Client: The target is ribosome-associated protein Y (PSrp-1) from Bacteroidota: MKITVQAMGLTPHQPLEEYLDKKLNKLDTFYDKILECQVFLKVENTSEKENKTTEIILAVPGDDIVVKKTCATFEEAIDKCYDIAKKLLIKKKEKN

The starting antibody Fv, numbered sequentially along each chain, is: VH: QVQLVQSGAEVKKPGASVKVSCKGSGYSLTSYIIHWVRQAPGQRLEWIGEIAPYSGETKYNQKFKGRVTLTVDISASTAYMELSSLRSEDTAVYYCARPLGLSVSGLGIWGQGTLVTVSS VL: DVVMTQSPLSLPVTPGEPASISCRSSQSVLSRLGTNFFNWYLQKPGQSPQLLIYGASYRLSGVPDRFSGSGSGTDFTLKISRVEAEDVGVYYCMQDLQSPYTFGQGTKVEIK

Backbone model:
């Protein structure tokens, strides 16, 4: 699976990139037709504590899967996006 | 600090096999796909294949028709490329390489290369 | 296989002058999500290749700003605004959208 990451307003440190890579590669185990994965990491311009946004776009046959979460940390947002993407991939595999 | 260090040069006869090692240091080997690329004298770079160390999943250039095997020893932080049924045209420098990071695509970190000479 | 074709294959340059290298792919290397899976490498004499440009136009950190990449889909260009002596070597384009990943023939840049 080809993965691209764009970070807006931050430079992801190596442990965050390694965490993200590990989670995204696990998604391949649930559905074998993922063509590409794009990830956007953004610190929202707000005073709210929960201002770390992760958006994950999975290119699959048919409509793409798009999940987006904003949390207090990127790791939490990644986890929530992963859980949703996993469920959607499993449903997509079961329908085909 | 992040480095890929390869095993030394090898001289082989046609029909033999070679196994080149690529040791990663300064990072977790399981985090990044390892690619293998070769360059015959005076020729272009040629992609051999890749291995995802986390899953052990591989992709191969079909040109090598099952002569190449990529493996990883996670405990040794080392990737291996084995090329069998060697021919004189397999004489080349063999490189391992990995992406610099997820926000930087392309092969940003390269081993120093391993010269494999196949001669009769 | 996606065939990558570079032009020129040999590029003698005068220091301080601009240089331009083109690369054409036999198939589009623009992904469904709009990413160009296209890279430029420099291999200096006696060294491993080094990444200069990724995603067609993104300069790697530490690469001088005299290097720039452009193009999309099938046609790509690497420009050096003012060639320096340290820029000599062989430049390769590469696509990494479709397996097998493929490189161009190389463009040998040397001081004339």
């Amino acid at each position: 699976m080809k993965i691209t990451v764009q970070a807006m307003g931050l430079t992801p440190h190596q442990p965050l990139e390694e965490y993200l890579d590990k989670k995204l590669n696990k998604l391949d185990t649930f559905y074998d037709k993922i063509l590409e994965c794009q990830v956007f990491l953004k610190v929202e311009n707000t005073s709210e504590k929960e201002n770390k946004t992760t958006e994950i776009i999975l290119a699959v046959p048919g409509d793409d899967i798009v999940v987006k979460k904003t949390c207090a940390t990127f790791e939490e947002a990644i986890d929530k996006c992963y859980d949703i993407a996993k469920k959607l991939l499993i449903k997509k595999k079961e329908k085909n | 600090q992040v480095q890929l260090v390869q095993s030394g040069a090898e001289v082989k006869k046609p029909g033999a096999s070679v196994k080149v090692s690529c040791k990663g240091s300064g990072y977790s080997l399981t985090s990044y796909i390892i690619h293998w690329v070769r360059q015959a004298p005076g020729q272009r770079l040629e992609w051999i294949g890749e291995i995802a160390p986390y899953s052990g999943e591989t992709k191969y250039n079909q040109k090598f028709k099952g002569r190449v095997t990529l493996t990883v020893d996670i405990s040794a932080s080392t990737a291996y490329m084995e090329l069998s049924s060697l021919r004189s045209e397999d004489t080349a420098v063999y490189y391992c390489a990995r992406p610099l990071g997820l926000s930087v695509s392309g092969l940003g970190i390269w081993g120093q290369g391993t010269l494999v000479t196949v001669s009769s | 296989d996606v065939v990558m074709t570079q032009s020129p294959l040999s590029l003698p340059v005068t220091p301080g002058e601009p240089a331009s290298i083109s690369c054409r792919s036999s198939q589009s290397v623009l992904s469904r999500l709009g990413t160009n899976f296209f890279n430029w490498y420099l291999q200096k004499p006696g060294q491993s290749p080094q990444l200069l440009i990724y995603g067609a136009s993104y300069r790697l950190s530490g690469v001088p700003d005299r290097f720039s990449g452009s193009g999309s889909g099938t046609d790509f260009t690497l420009k050096i605004s003012r060639v320096e002596a340290e820029d000599v070597g062989v430049y390769y384009c590469m696509q990494d959208l479709q397996s097998p990943y493929t490189f161009g023939q190389g463009t040998k840049v040397e001081i004339k």

Consultant: All the structures and binding outcomes here are computed predictions, with no measurements behind them.

Client: Would H:Y32F, in the heavy chain, be a step backward for this binder?

Consultant: No, it is a large predicted step forward and becomes the current lead. The starting design has no reliable placement on the target. With the hydroxyl gone, H:F32 in CDR-H1 rests against the target's helical E17 and E18, and its backbone hydrogen-bonds to target D21. Without a starting pose to compare, the reason for so large a gain is unclear.

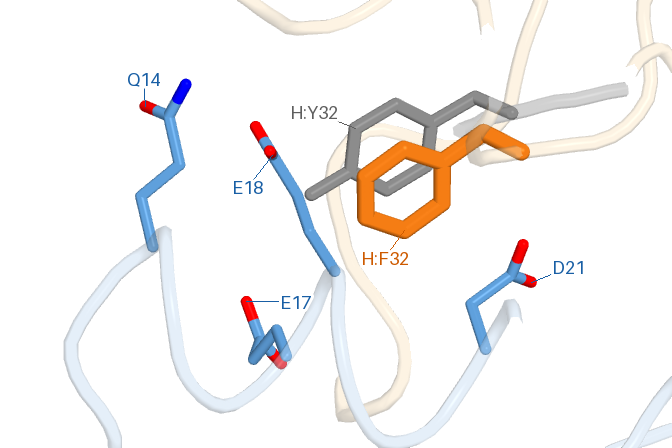
H:Y32F near target Q14, E17, E18 and D21, with the old side chain gray, the new one orange and target residues blue. These views use one predicted model apiece and draw its polar contacts as dashes; the description keeps to bonds found in a majority of the models.

Client: What verdict would you give H:L102S?

Consultant: Unfavourable; predicted binding falls sharply. H:L102 in CDR-H3 nestles between the target's strand residues I3 and V5 and helix residues E17, L20 and D21, with backbone hydrogen bonds to V5 and E17. The serine variant cannot be placed confidently. Serine is probably too small and polar for this largely hydrophobic spot.

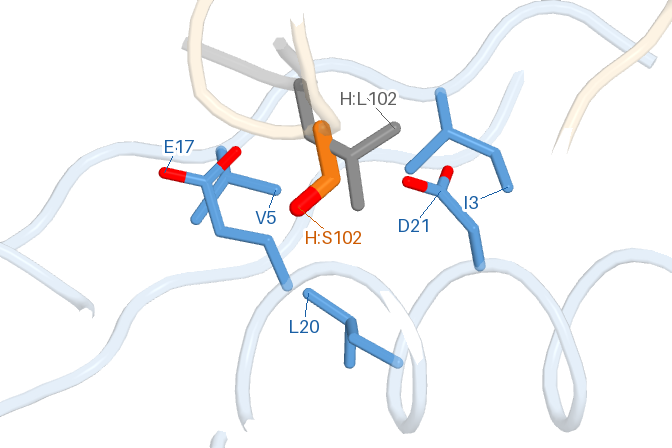
H:L102S beside target I3, V5, E17, L20 and D21.

Client: Suppose L:L33R goes into the light chain. What happens to binding?

Consultant: It is expected to weaken greatly. L:L33 in CDR-L1 lies across target strand residues E36, Q38, I57 and A59, and its backbone hydrogen-bonds to Q38. With arginine, no dependable pose emerges. Despite the nearby acid, this patch seems to prefer nonpolar packing to a long, charged side chain.

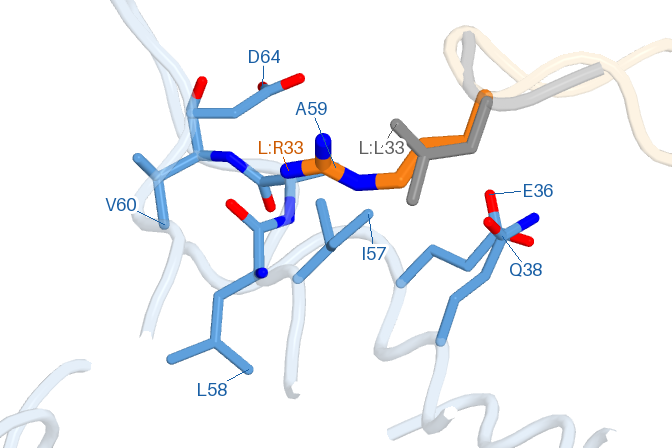
L:L33R laid onto the earlier design's pose, near target E36, Q38, I57 and A59.

Client: Is H:S31A+H:G101S an upgrade over the current lead?

Consultant: Yes, it is a predicted upgrade, and both mutations carry forward. H:A31 in CDR-H1 gives up serine's hydrogen bond to the target E18 backbone but still packs against that residue. H:S101 in CDR-H3 only grazes target E17, as glycine does.

Elsewhere, H:A52 gains contact with target N25, and H:E57 trades an approach to the like-charged target D28 for packing on T29. H:F32 loses its packing on target E18, and L:R32 on target A59. Reduced repulsion may help, but neither mutation can be credited alone.

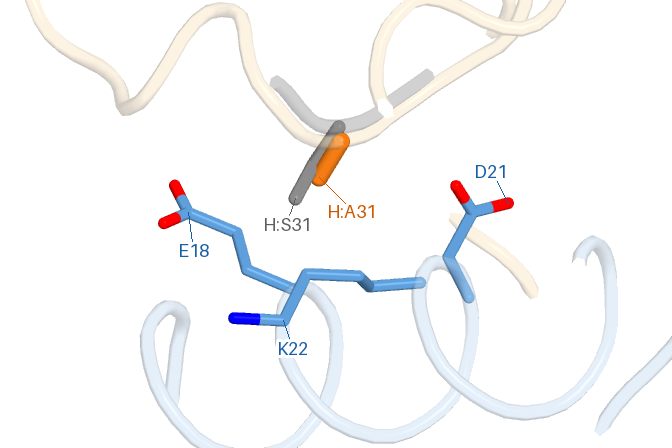
H:S31A beside target E18, D21 and K22.

Client: Tell me whether H:L102F affects binding.

Consultant: It seems to: modelled binding is far weaker. Leucine's fit between target I3, V5 and the helix gives way to an uncertain pose for the whole binder. Being hydrophobic is evidently not enough, and a broad, rigid ring may be the wrong shape.

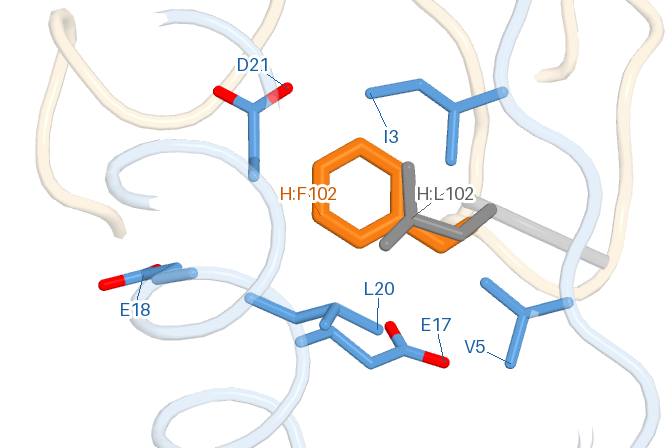
H:L102F among target I3, V5, E17, L20 and D21.

Client: Would L:R32F set the binder back?

Consultant: Yes, predicted binding worsens greatly. L:R32 in CDR-L1 reaches a target loop, forming a salt bridge with D64 and a hydrogen bond to the V60 backbone. A phenylalanine side chain can make neither, which plausibly explains why the variant has no trustworthy pose.

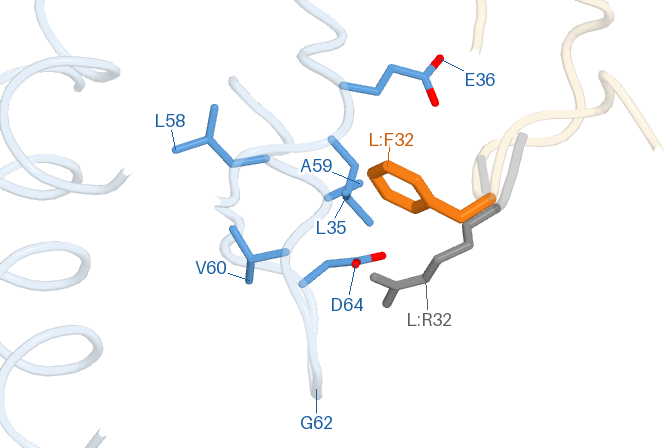
L:R32F laid onto the earlier design's pose, near target A59, V60, G62 and D64.

Client: What is your verdict on L:D96E?

Consultant: Neutral; computed binding is flat, so aspartate stays. L:D96 in CDR-L3 packs against target K2 and forms a salt bridge with it. The longer glutamate instead makes a backbone hydrogen bond to K2, while L:R32 regains contact with target A59. These gains and losses may cancel.

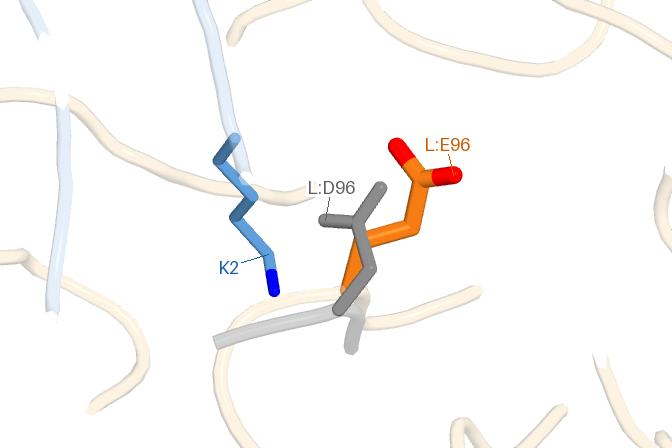
L:D96E beside target K2.

Client: Suppose the next step introduces H:I33R. What happens?

Consultant: Binding is predicted to improve, and this becomes the current lead. H:I33 in CDR-H1 simply leans on target N25. Arginine hydrogen-bonds to N25 and forms a salt bridge with D28 on the same helix. Its reach and polar tip seem to suit this surface, even though H:E57 leaves target T29 and again sits near D28.

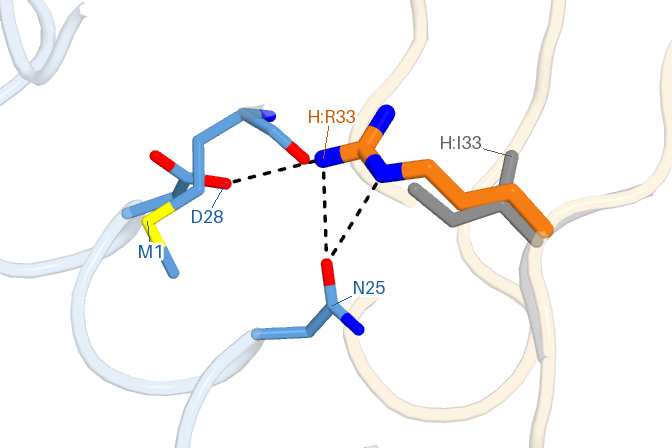
H:I33R near target M1, N25 and D28.

Client: Is H:Y27H+H:L102M an upgrade?

Consultant: No, it is a predicted downgrade, and neither mutation is kept. In CDR-H1, H:Y27 skims target Q14 and E18, whereas histidine packs against Q14. H:M102 retains leucine's packing partners and backbone hydrogen bonds, while H:A52 loses contact with target N25. Methionine's flexibility could carry a cost, but the contacts explain little, and either mutation could be responsible.

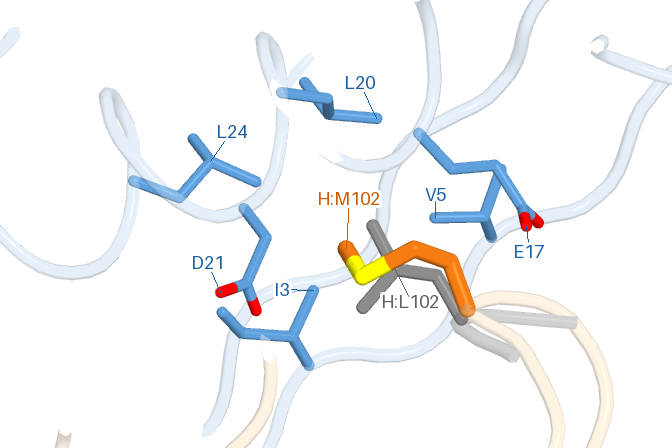
H:L102M among target I3, V5, E17, L20, D21 and L24.

Client: Tell me whether L:T35I changes binding.

Consultant: It doesn't appear to in the predictions, so threonine stays. L:T35 in CDR-L1 hydrogen-bonds to target E36 and Q38, while isoleucine packs against target T4 and Q38. Target E36 also gains a hydrogen bond from the L:L33 backbone and loses contact with L:F37. The new interactions apparently make up for the old ones.

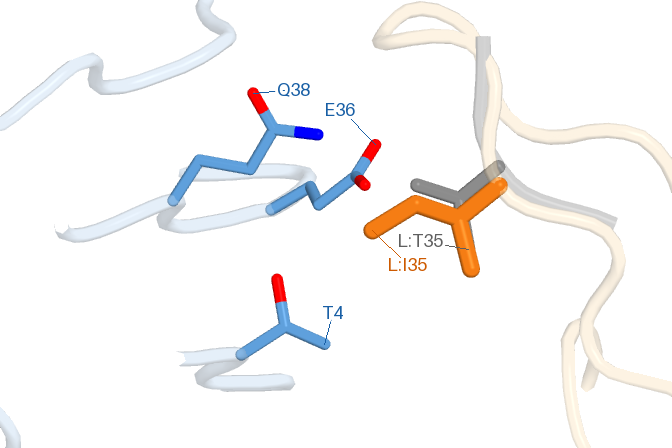
L:T35I beside target T4, E36 and Q38.

Client: Would H:R33K be a step backward?

Consultant: No, the prediction is more like standing still, and arginine stays. Lysine only brushes target M1 and N25, without arginine's hydrogen bond to N25 or salt bridge to D28. H:A52 also loses its packing on target N25. Those particular bonds therefore look dispensable, and a positive charge near the acidic helix may be enough.

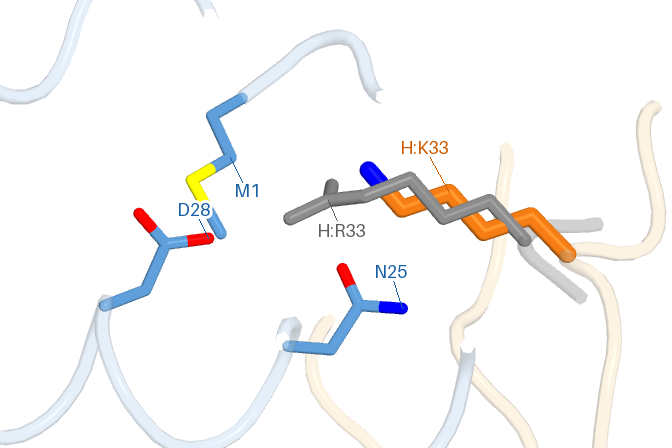
H:R33K near target M1, N25 and D28.

Client: What verdict does H:L102F get on the current lead, now that it carries H:R33?

Consultant: Unfavourable; predicted binding again drops steeply. This time there is a pose to inspect. The ring touches target V5 and L20 but lacks leucine's packing on I3, E17 and D21, and the backbone hydrogen bonds to V5 and E17 are gone. That suggests phenylalanine keeps the loop from seating properly.

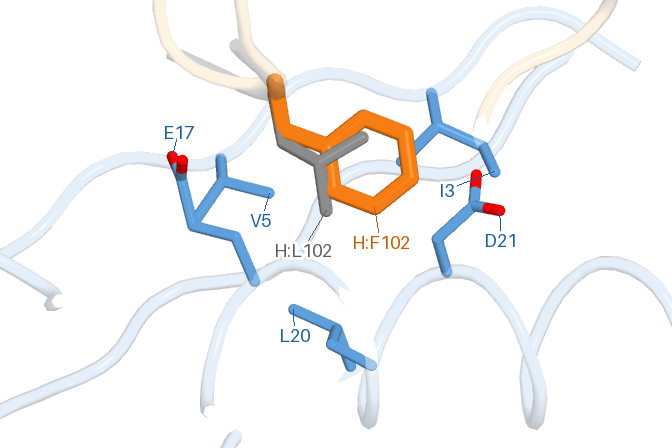
H:L102F beside target I3, V5, E17, L20 and D21.

Client: Suppose H:A31K is introduced. How does binding respond?

Consultant: It is expected to weaken greatly. Lysine keeps alanine's packing on target E18 and even adds a salt bridge to it. However, H:F32 loses its backbone hydrogen bond to target D21, H:A52 its contact with target N25, and H:Y54 its contact with target K22. The long side chain probably disturbs the fit along the helix, costing more than the salt bridge returns.

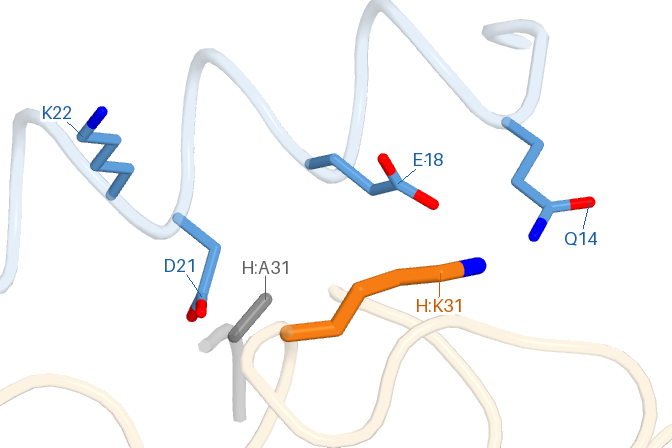
H:A31K near target Q14, E18, D21 and K22.

Client: Is H:F32Y+H:R33K an upgrade over the current lead?

Consultant: No, it is modelled as a sideways move and is not kept. H:Y32 preserves the backbone hydrogen bond to target D21, adding a hydrogen bond to E17 and packing on E18. H:K33 exchanges arginine's bonds to target N25 and D28 for a hydrogen bond to the M1 backbone.

Meanwhile, H:E57 shifts from target D28 to T29, L:R32 meets target A59, and L:Y101 loses target K2. Tyrosine is tolerated in this setting, so phenylalanine's advantage in the first step seems to depend on the surrounding sequence.

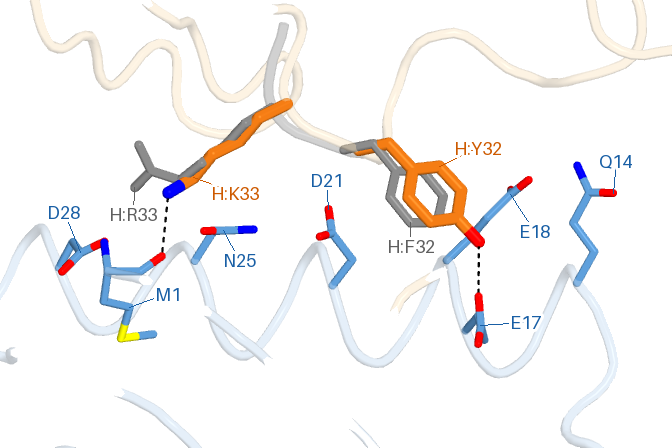
H:F32Y+H:R33K near target M1, E17, E18, D21, N25 and D28.

Client: Tell me whether H:R33E affects binding.

Consultant: It seems to: predicted binding weakens. Arginine's bonds to target N25 and D28 disappear, the glutamate sits close to the negatively charged target D21, and H:A52 loses target N25. Since lysine gives up the same contacts without a penalty, charge repulsion is the likelier cause.

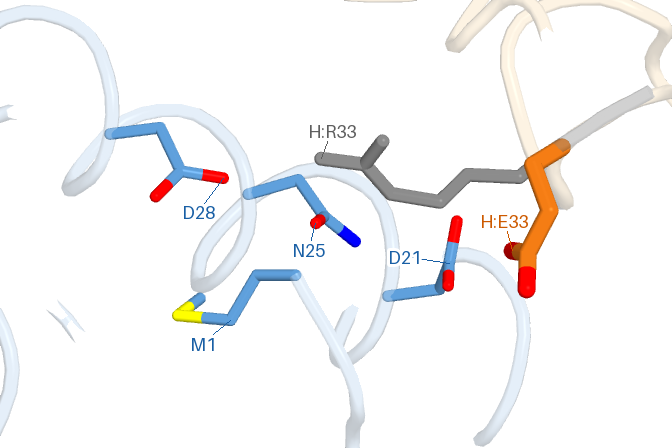
H:R33E near target M1, D21, N25 and D28.

Client: Would H:L102Y be a step backward?

Consultant: Yes, modelled binding worsens, though less than with phenylalanine. Tyrosine keeps leucine's backbone hydrogen bonds and its packing on target I3, V5, E17 and D21. It adds a hydrogen bond to D21 but loses contact with L20. The hydroxyl may partly compensate for an awkwardly fitting ring.

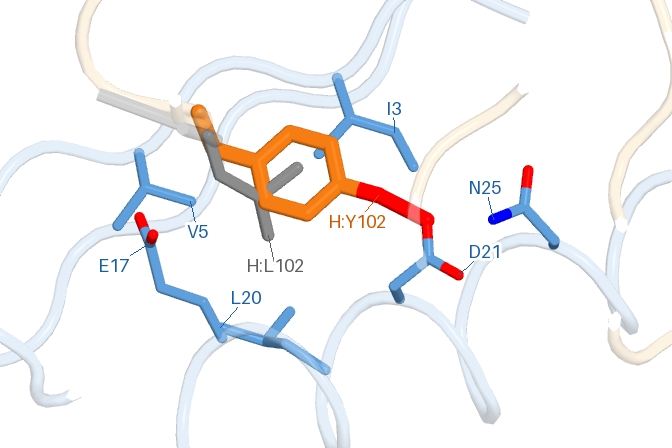
H:L102Y among target I3, V5, E17, L20, D21 and N25.

Client: What verdict would you give H:A52L?

Consultant: Favourable; predicted binding goes up, and the mutation is kept. In CDR-H2, both alanine and leucine rest against target N25. New hydrogen bonds appear elsewhere, from H:T30 to target K22 and from H:S103 to target E17. The larger side chain may fill the space beside the helix better and help the neighbouring loops settle.

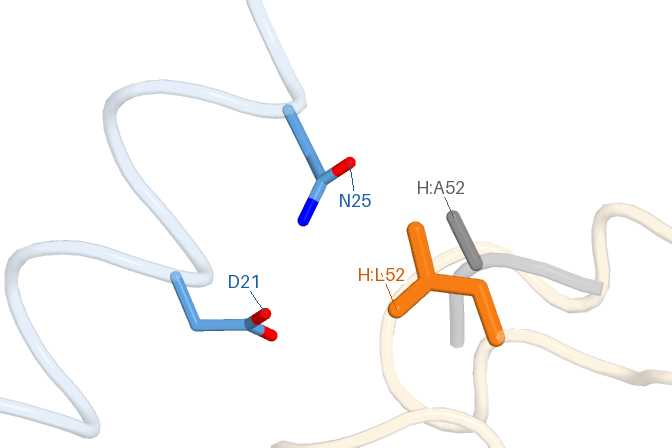
H:A52L beside target D21 and N25.

Client: Which design ranks best overall?

Consultant: The one carrying H:S31A+H:Y32F+H:I33R+H:A52L+H:G101S. It has a confidently predicted interface and ranks far above the start. Its sequence is: VH: QVQLVQSGAEVKKPGASVKVSCKGSGYSLTAFRIHWVRQAPGQRLEWIGEILPYSGETKYNQKFKGRVTLTVDISASTAYMELSSLRSEDTAVYYCARPLSLSVSGLGIWGQGTLVTVSS VL: DVVMTQSPLSLPVTPGEPASISCRSSQSVLSRLGTNFFNWYLQKPGQSPQLLIYGASYRLSGVPDRFSGSGSGTDFTLKISRVEAEDVGVYYCMQDLQSPYTFGQGTKVEIK

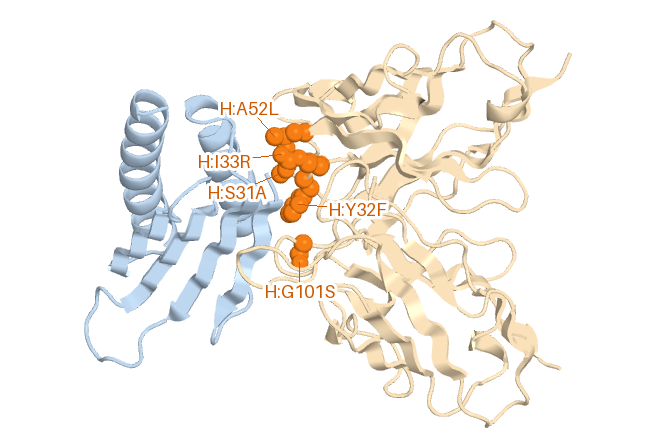
The whole final complex, with the target pale blue, the binder pale orange and side chains that differ from the start as orange spheres.

Client: What does this target want from a binder?

Consultant: The predictions favour leucine at H:102, lodged between the target's strand and helix, with its backbone bonded to target V5 and E17. On the light chain, they favour nonpolar L:L33 against target I57 and A59, and L:R32 reaching target D64 and the V60 backbone. L:T35 and L:D96 add contacts with target E36, Q38 and K2, but tolerate isoleucine and glutamate respectively.

Along the target's acidic helix, the predictions favour a small residue at H:31, a positive one at H:33 and leucine at H:52 against target N25. At H:32 they favour phenylalanine with its backbone bonded to target D21, though tyrosine can serve in a suitable setting.

They argue against serine or aromatic rings at H:102, arginine at L:33, phenylalanine at L:32, an acid at H:33 and lysine at H:31. As that lysine suggests, a new salt bridge is a poor trade when it costs the surrounding fit.